# Mutating a minibinder against a PPOX class oxidoreductase

The target was a PPOX class F420-dependent oxidoreductase from Acrocarpospora.

Target sequence: MSGSQLGGEGGYVGAMEQREARERFLRARAGVLGTGGSDDGPHLVPIVFVVEGDVIAFAVDHKPKRTKDLRRLRNIARDDRVCVLVDHYEEDWTRLWWVRADGRAGVVEDAGVQEEWIGRLVERYEQYREQRPEGPVVAISVERWRGWSYQALDE

Starting minibinder sequence: MTKEEYKEILRDLTPALLVLSARKPGGKKNLSDEEIRKVLRKILKRQYGGKDIEKQVDKTIKKRNEFIKEEGLNPADESELFKKVREKVKQ

Modelled complex:
């Protein structure tokens, strides 16, 4: 059994096609990155990002959060399986939805590739135009876009 | 090649190269023509729809190969390709 009927849970009412999940993900301005690979269990951190094809990229910044940024990179090195969640909450629960990208993360090592991703981030986010990220850049090769919505309002 | 042709290379090929580099983050890899075509096919289909995708892929690959030959680049080095095409667009 494949598609929206996996598992038979009530949460599969309104299961979203991969194409629609990706399109909603693309419109989002921020998401939550989930990583494993730590003795302390899973870690969640907010990210801003750009998407090209089925790849999500974000910059690791040198700001005062450097210790947390190093831990993210270490977690990814130990276990490259990651996810990024975007959700929408409002009081009209018939309009709730979420999308999640599941994939494998790696640190971009090629300087030209890193600069290309940084350029896309600078184009999308004004704060990065004011203070250009120095990297490193993490790229997530997405293996599956999943999502759920209570109702299909975007026909 | 003209400046407009360099811009077309950046627009159409760069997304594929970003995707391919993400699959092989350890740097340069030997990519087969078929691997490049698979990724490019998917990207161009999303960008231009499904009509004549193989023709669009062939055009893009031909321009890539022409540029690589013109500039004496290593076809396995996508970072060098990025750098050179961007330099030509700036001129």
């Amino acid at each position: 059994m494949s598609g929206s009927q996996l598992g038979g849970e009530g949460g599969y009412v309104g299961a979203m096609e991969q194409r629609e999940a990706r399109e909603r993900f693309l419109r989002a301005r921020a998401g939550v990155l989930g990583t494993g690979g730590s003795d302390d269990g899973p870690h969640l951190v907010p990210i801003v990002f750009v998407v090209e094809g089925d790849v999500i990229a974000f910059a690791v910044d040198h700001k005062p959060k450097r210790t947390k940024d190093l831990r993210r990179l270490r977690n990814i090195a130990r276990d490259d399986r990651v996810c990024v969640l975007v959700d929408h909450y409002e009081e009209d629960w018939t309009r709730l939805w979420w999308v999640r990208a599941d994939g494998r993360a790696g640190v971009v090592e090629d300087a030209g590739v890193q600069e290309e991703w940084i350029g896309r981030l600078v184009e999308r986010y004004e704060q990065y135009r004011e203070q250009r990220p120095e990297g490193p850049v993490v790229a997530i090769s997405v293996e599956r876009w999943r999502g759920w919505s209570y109702q299909a309002l975007d026909e | 090649m003209t400046k407009e042709e360099y811009k077309e290379i950046l627009r159409d090929l760069t997304p594929a190269l970003l995707v391919l580099s993400a699959r092989k983050p350890g740097g340069k890899k030997n990519l087969s023509d078929e691997e490049i075509r698979k990724v490019l096919r998917k990207i161009l289909k999303r960008q231009y729809g499904g009509k004549d995708i193989e023709k669009q892929v062939d055009k893009t690959i031909k321009k890539r190969n022409e540029f690589i030959k013109e500039e004496g680049l290593n076809p396995a080095d996508e970072s060098e390709l990025f750098k050179k095409v961007r330099e030509k667009v700036k001129q």

All structures and outcomes here were computed rather than measured, so real binding may differ.

## Helix 2 and the target's R22 and D54

The first variant, R46→L in the binder's helix 2, was predicted to be very harmful. The arginine had formed a salt bridge with the target's D54 and rested against the target's R22, despite their shared positive charge. With leucine, the binder could not be placed reliably on the target, possibly because a hydrocarbon side chain cannot pair with aspartate. The starting design remained the template, the best design so far and the basis for the next mutation.

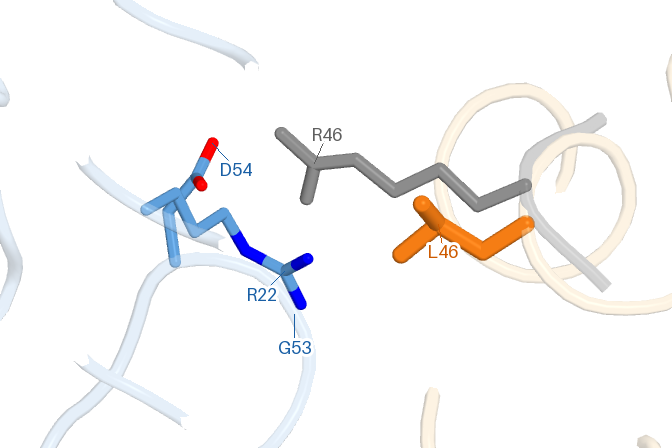
R46→L laid onto the template's pose, with the old side chain in gray, the new one in orange and the target's R22, G53 and D54 in blue. Throughout, dashed lines are the polar contacts of just the one model drawn; a bond that most other predictions lack is treated as absent in the text.

## Helix 1 and the loop beyond it

P25→Y, in the loop after the binder's helix 1, was predicted to be strongly harmful. Proline had only grazed the target's V107 and E109, yet the variant had no dependable binding position. Such light contacts do not explain the loss, though proline's rigidity may have shaped the loop.

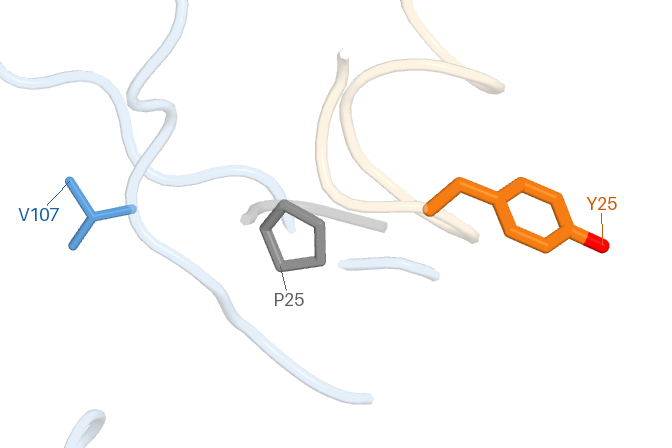
P25→Y overlaid on the template's pose, near the target's V107.

In helix 1, the prediction for P15→L was very harmful. Proline had sat against the target's E52, and with leucine the modelled complex became uncertain. A larger, greasy side chain may have been a poor neighbor for that carboxylate.

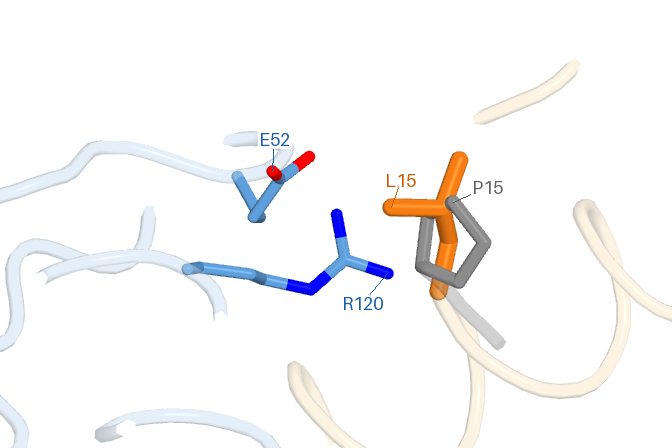
P15→L with the target's E52 and R120.

The loop mutation G26→N was predicted to be harmful, though less so than the earlier ones. Glycine had just brushed the target's E109, and asparagine left the binder's placement in doubt. Glycine can adopt backbone angles that are costly for most residues, so loop geometry may have mattered more than the contact.

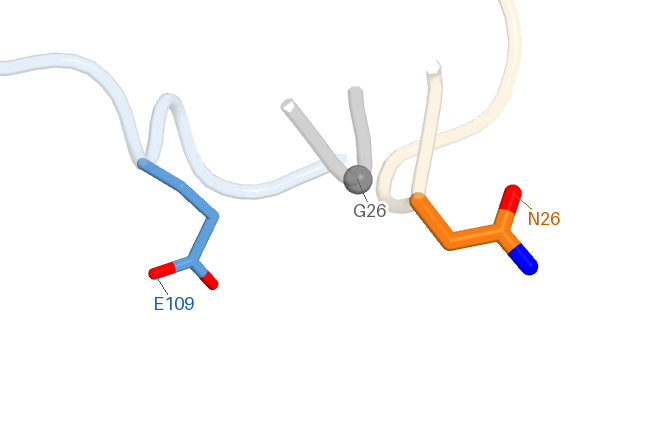
G26→N beside the target's E109.

V19→Y, in helix 1, came out as severely harmful in the prediction. Valine had made a hydrophobic contact with the target's V55, whereas tyrosine gave no convincing complex. Its ring was probably too large for a space that suited valine.

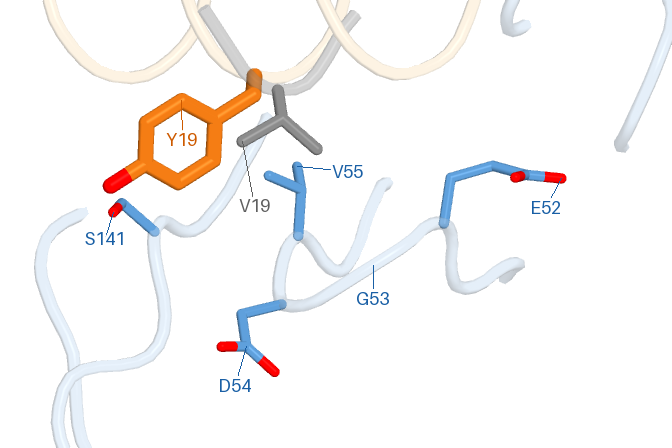
V19→Y among the target's E52, G53, D54, V55 and S141.

## Around the target's D54, W117 and E52

On the binder's helix 2, K42→Y was predicted to do great harm. Like the binder's R46, this lysine had formed a salt bridge with the target's D54. No reliable arrangement emerged with tyrosine, which suggested that this acidic loop residue favored positive partners.

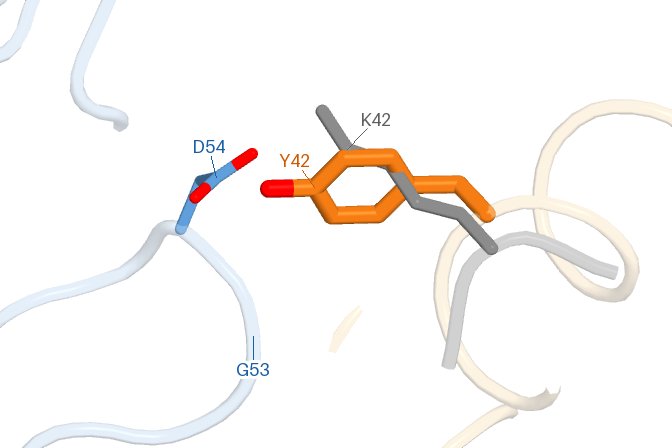
K42→Y superimposed on the template's pose, with the target's G53 and D54.

L18→M, in helix 1, was predicted to be harmful. Leucine had nestled against E116, W117 and R120 on a target helix, and with methionine the docking was uncertain. Both side chains are hydrophobic and similar in size, so leucine's branched, less flexible shape may have been important. The starting design was still the template.

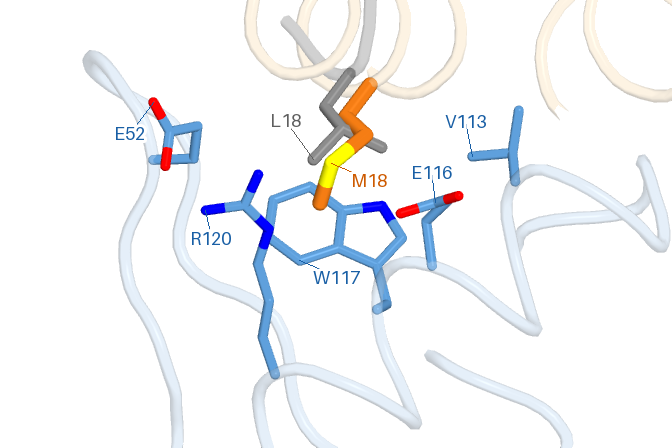
L18→M with the target's E52, V113, E116, W117 and R120.

P15→K, also in helix 1, was predicted to be very helpful, and this variant became the template. Lysine lay against the target's E52, as proline had. Elsewhere, the binder's V19 gained contact with the target's E52, its F82 with the target's G112, and its R86 settled against the target's E116, already its salt-bridge partner. The binder's D77 also no longer sat close to the like-charged D110 of the target.

Removing proline was evidently not enough, since leucine here had been harmful. Lysine's positive charge may have suited the acidic surroundings, although it formed no salt bridge in the model, and the shifts elsewhere may have contributed.

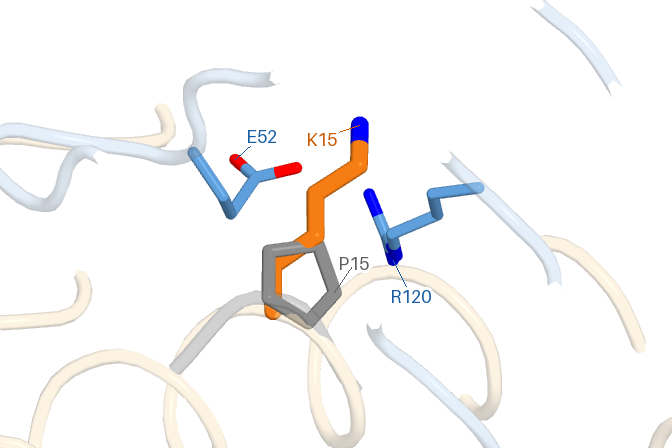
P15→K with the target's E52 and R120.

## Helix 1 against the target's V55 and V113

Made on the template carrying K15, A22→M was predicted to be highly harmful. The binder's alanine had touched the target's V55, in a strand, and methionine left no well-defined complex. Alanine lets a helix approach a surface closely, and a longer side chain probably held the two apart.

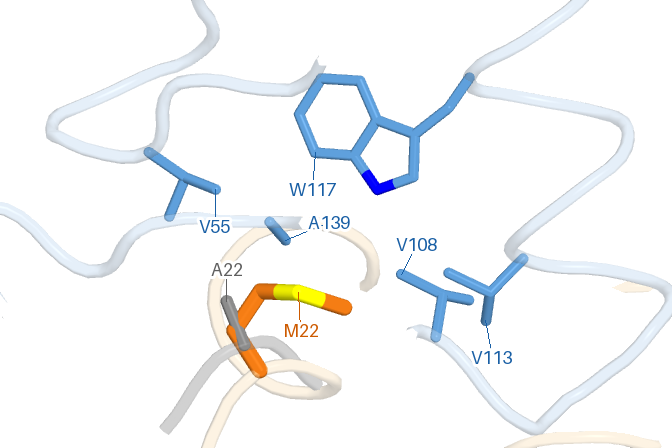
A22→M among the target's V55, V108, V113, W117 and A139.

One position earlier, S21→L was also very harmful in the prediction. Serine had rested on the target's V113, but the leucine variant could not be positioned with any certainty. Leucine is chemically a good match for valine, so lack of room seemed the likelier problem.

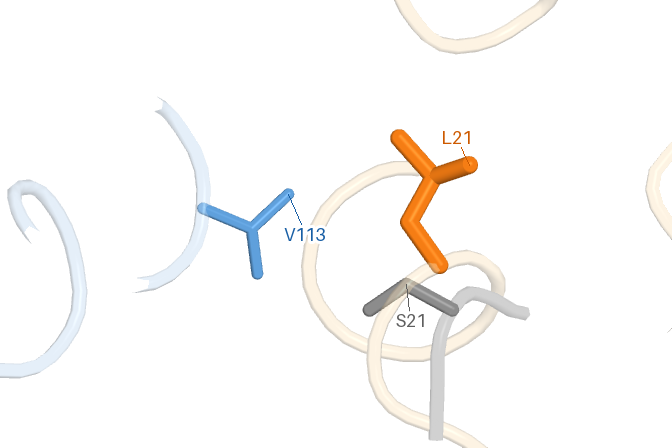
S21→L next to the target's V113.

## The acidic sites at the target's D54 and E116

R46→Q, in helix 2, was predicted to be strongly harmful. Glutamine kept the contact with the target's R22 without arginine's charge repulsion, but the salt bridge to the target's D54 became a hydrogen bond. The charged pairing was apparently worth more than relief from the repulsion.

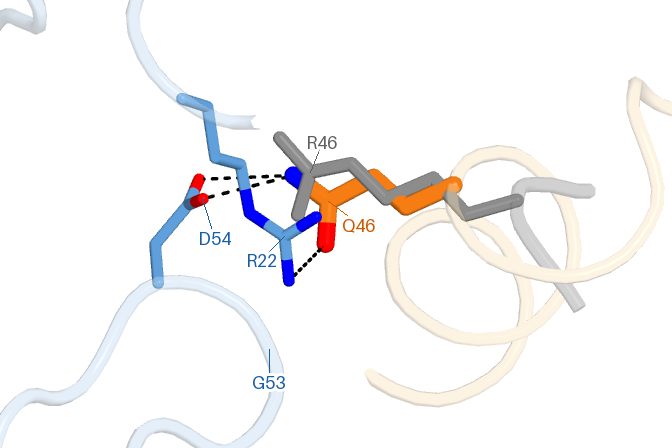
R46→Q with the target's R22, G53 and D54.

T14→F, in helix 1, was predicted to be strongly helpful, and it joined K15 in the template. Phenylalanine leaned on the target's E116, as threonine had. The binder's K90 gained a salt bridge to that same glutamate, while the binder's L18 traded its contact with the target's R120 for one with E52.

Glutamate has a hydrocarbon stem beneath its charged tip, and a broad ring may have covered it better than threonine did. The benefit could also have come from the rearranged contacts nearby.

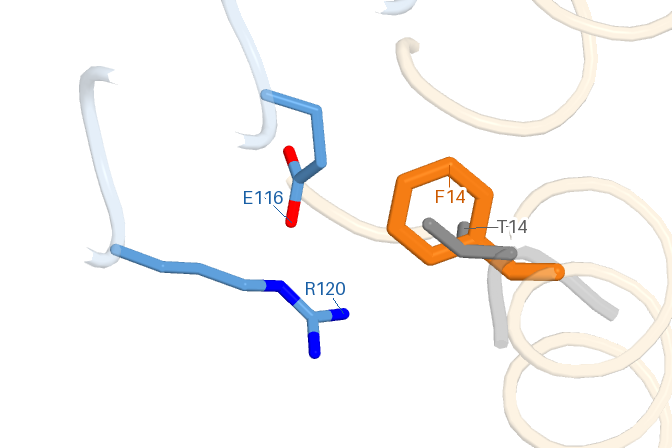
T14→F with the target's E116 and R120.

Against this new template, R46→K was predicted to be harmful. Lysine stayed near the positive charge of the target's R22 but no longer packed against it, and its salt bridge went to the target's E23 instead of D54. Charge alone seemed insufficient: arginine's reach and flat guanidinium group probably mattered too.

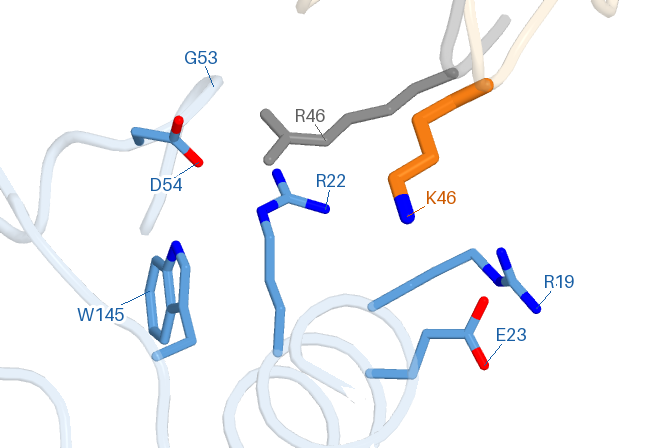
R46→K among the target's R19, R22, E23, G53, D54 and W145.

At the same position, the prediction for R46→A was severely harmful. Alanine has neither the charge to pair with the target's D54 nor arginine's length to lie along the target's R22, and no trustworthy complex resulted. Leucine, glutamine, lysine and alanine had now all fallen short of arginine.

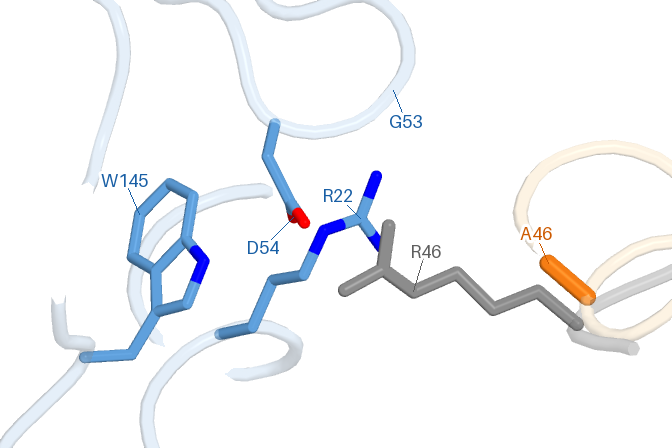
R46→A with the target's R22, G53, D54 and W145.

L18→K, in helix 1, was predicted to be very harmful. In this template leucine touched the target's E52, E116 and W117, and lysine left the binding position unresolved. Even with glutamates nearby, putting a charge into a hydrophobic contact with tryptophan was probably too costly.

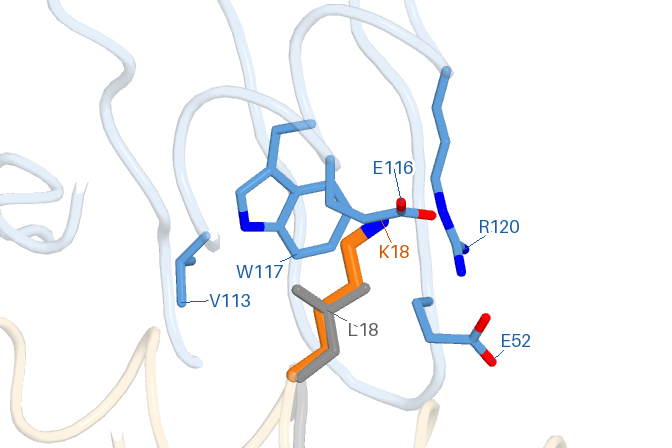
L18→K laid onto the template's pose, with the target's E52, V113, E116, W117 and R120.

In helix 4, R86→F was predicted to be highly harmful. Arginine had both lain against the target's E116 and formed a salt bridge with it, while phenylalanine gave no reliable placement. A ring could offer packing but no charge pairing, which plausibly accounted for the loss. The template stayed unchanged.

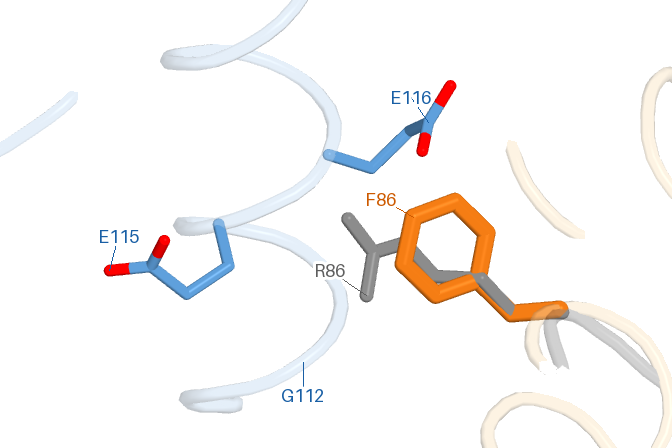
R86→F overlaid on the template's pose, with the target's G112, E115 and E116.

## The whole interface

The best design carried P15→K and T14→F. It was predicted to be far better than the starting design, and its interface was modelled with confidence.

Final sequence: MTKEEYKEILRDLFKALLVLSARKPGGKKNLSDEEIRKVLRKILKRQYGGKDIEKQVDKTIKKRNEFIKEEGLNPADESELFKKVREKVKQ

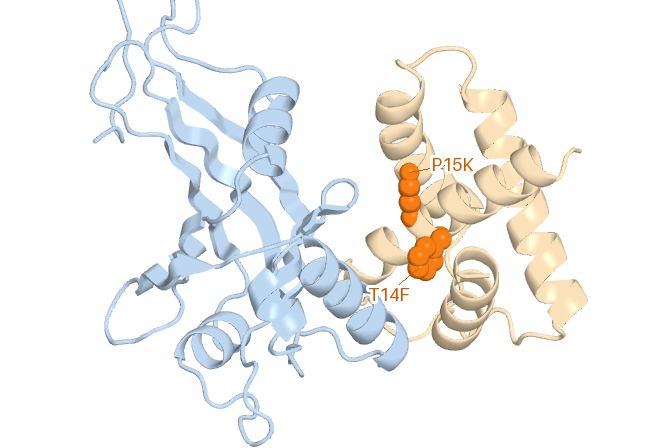
The final complex, with the target in pale blue, the binder in pale orange and the side chains from T14→F and P15→K as orange spheres.

The predictions favored a closely fitted helix 1 on the binder: an aromatic ring at 14 against the target's E116, lysine at 15 beside the target's E52, and leucine at 18 against the target's W117. Further along, they favored the binder's compact V19, S21 and A22, which lay against the target's V55 or V113.

Around that helix, they favored positive side chains facing the target's acids. The binder's K42 and R46 paired with the target's D54, with arginine preferred at 46, and the binder's R86 and K90 paired with the target's E116. The final model also had the binder's K24 in a salt bridge with the target's D80, its S79 hydrogen-bonded to the target's D110, and its F82 against the target's G112, V113 and E116. Binder positions 24, 79, 82 and 90 were never mutated, so their preferences remained untested.

The changes to avoid in the binder, according to the predictions, were extra bulk at 19, 21 or 22, leucine at 15, methionine or lysine at 18, and uncharged replacements at 42, 46 or 86. They also favored keeping the loop's P25 and G26, lightly as those residues touched the target.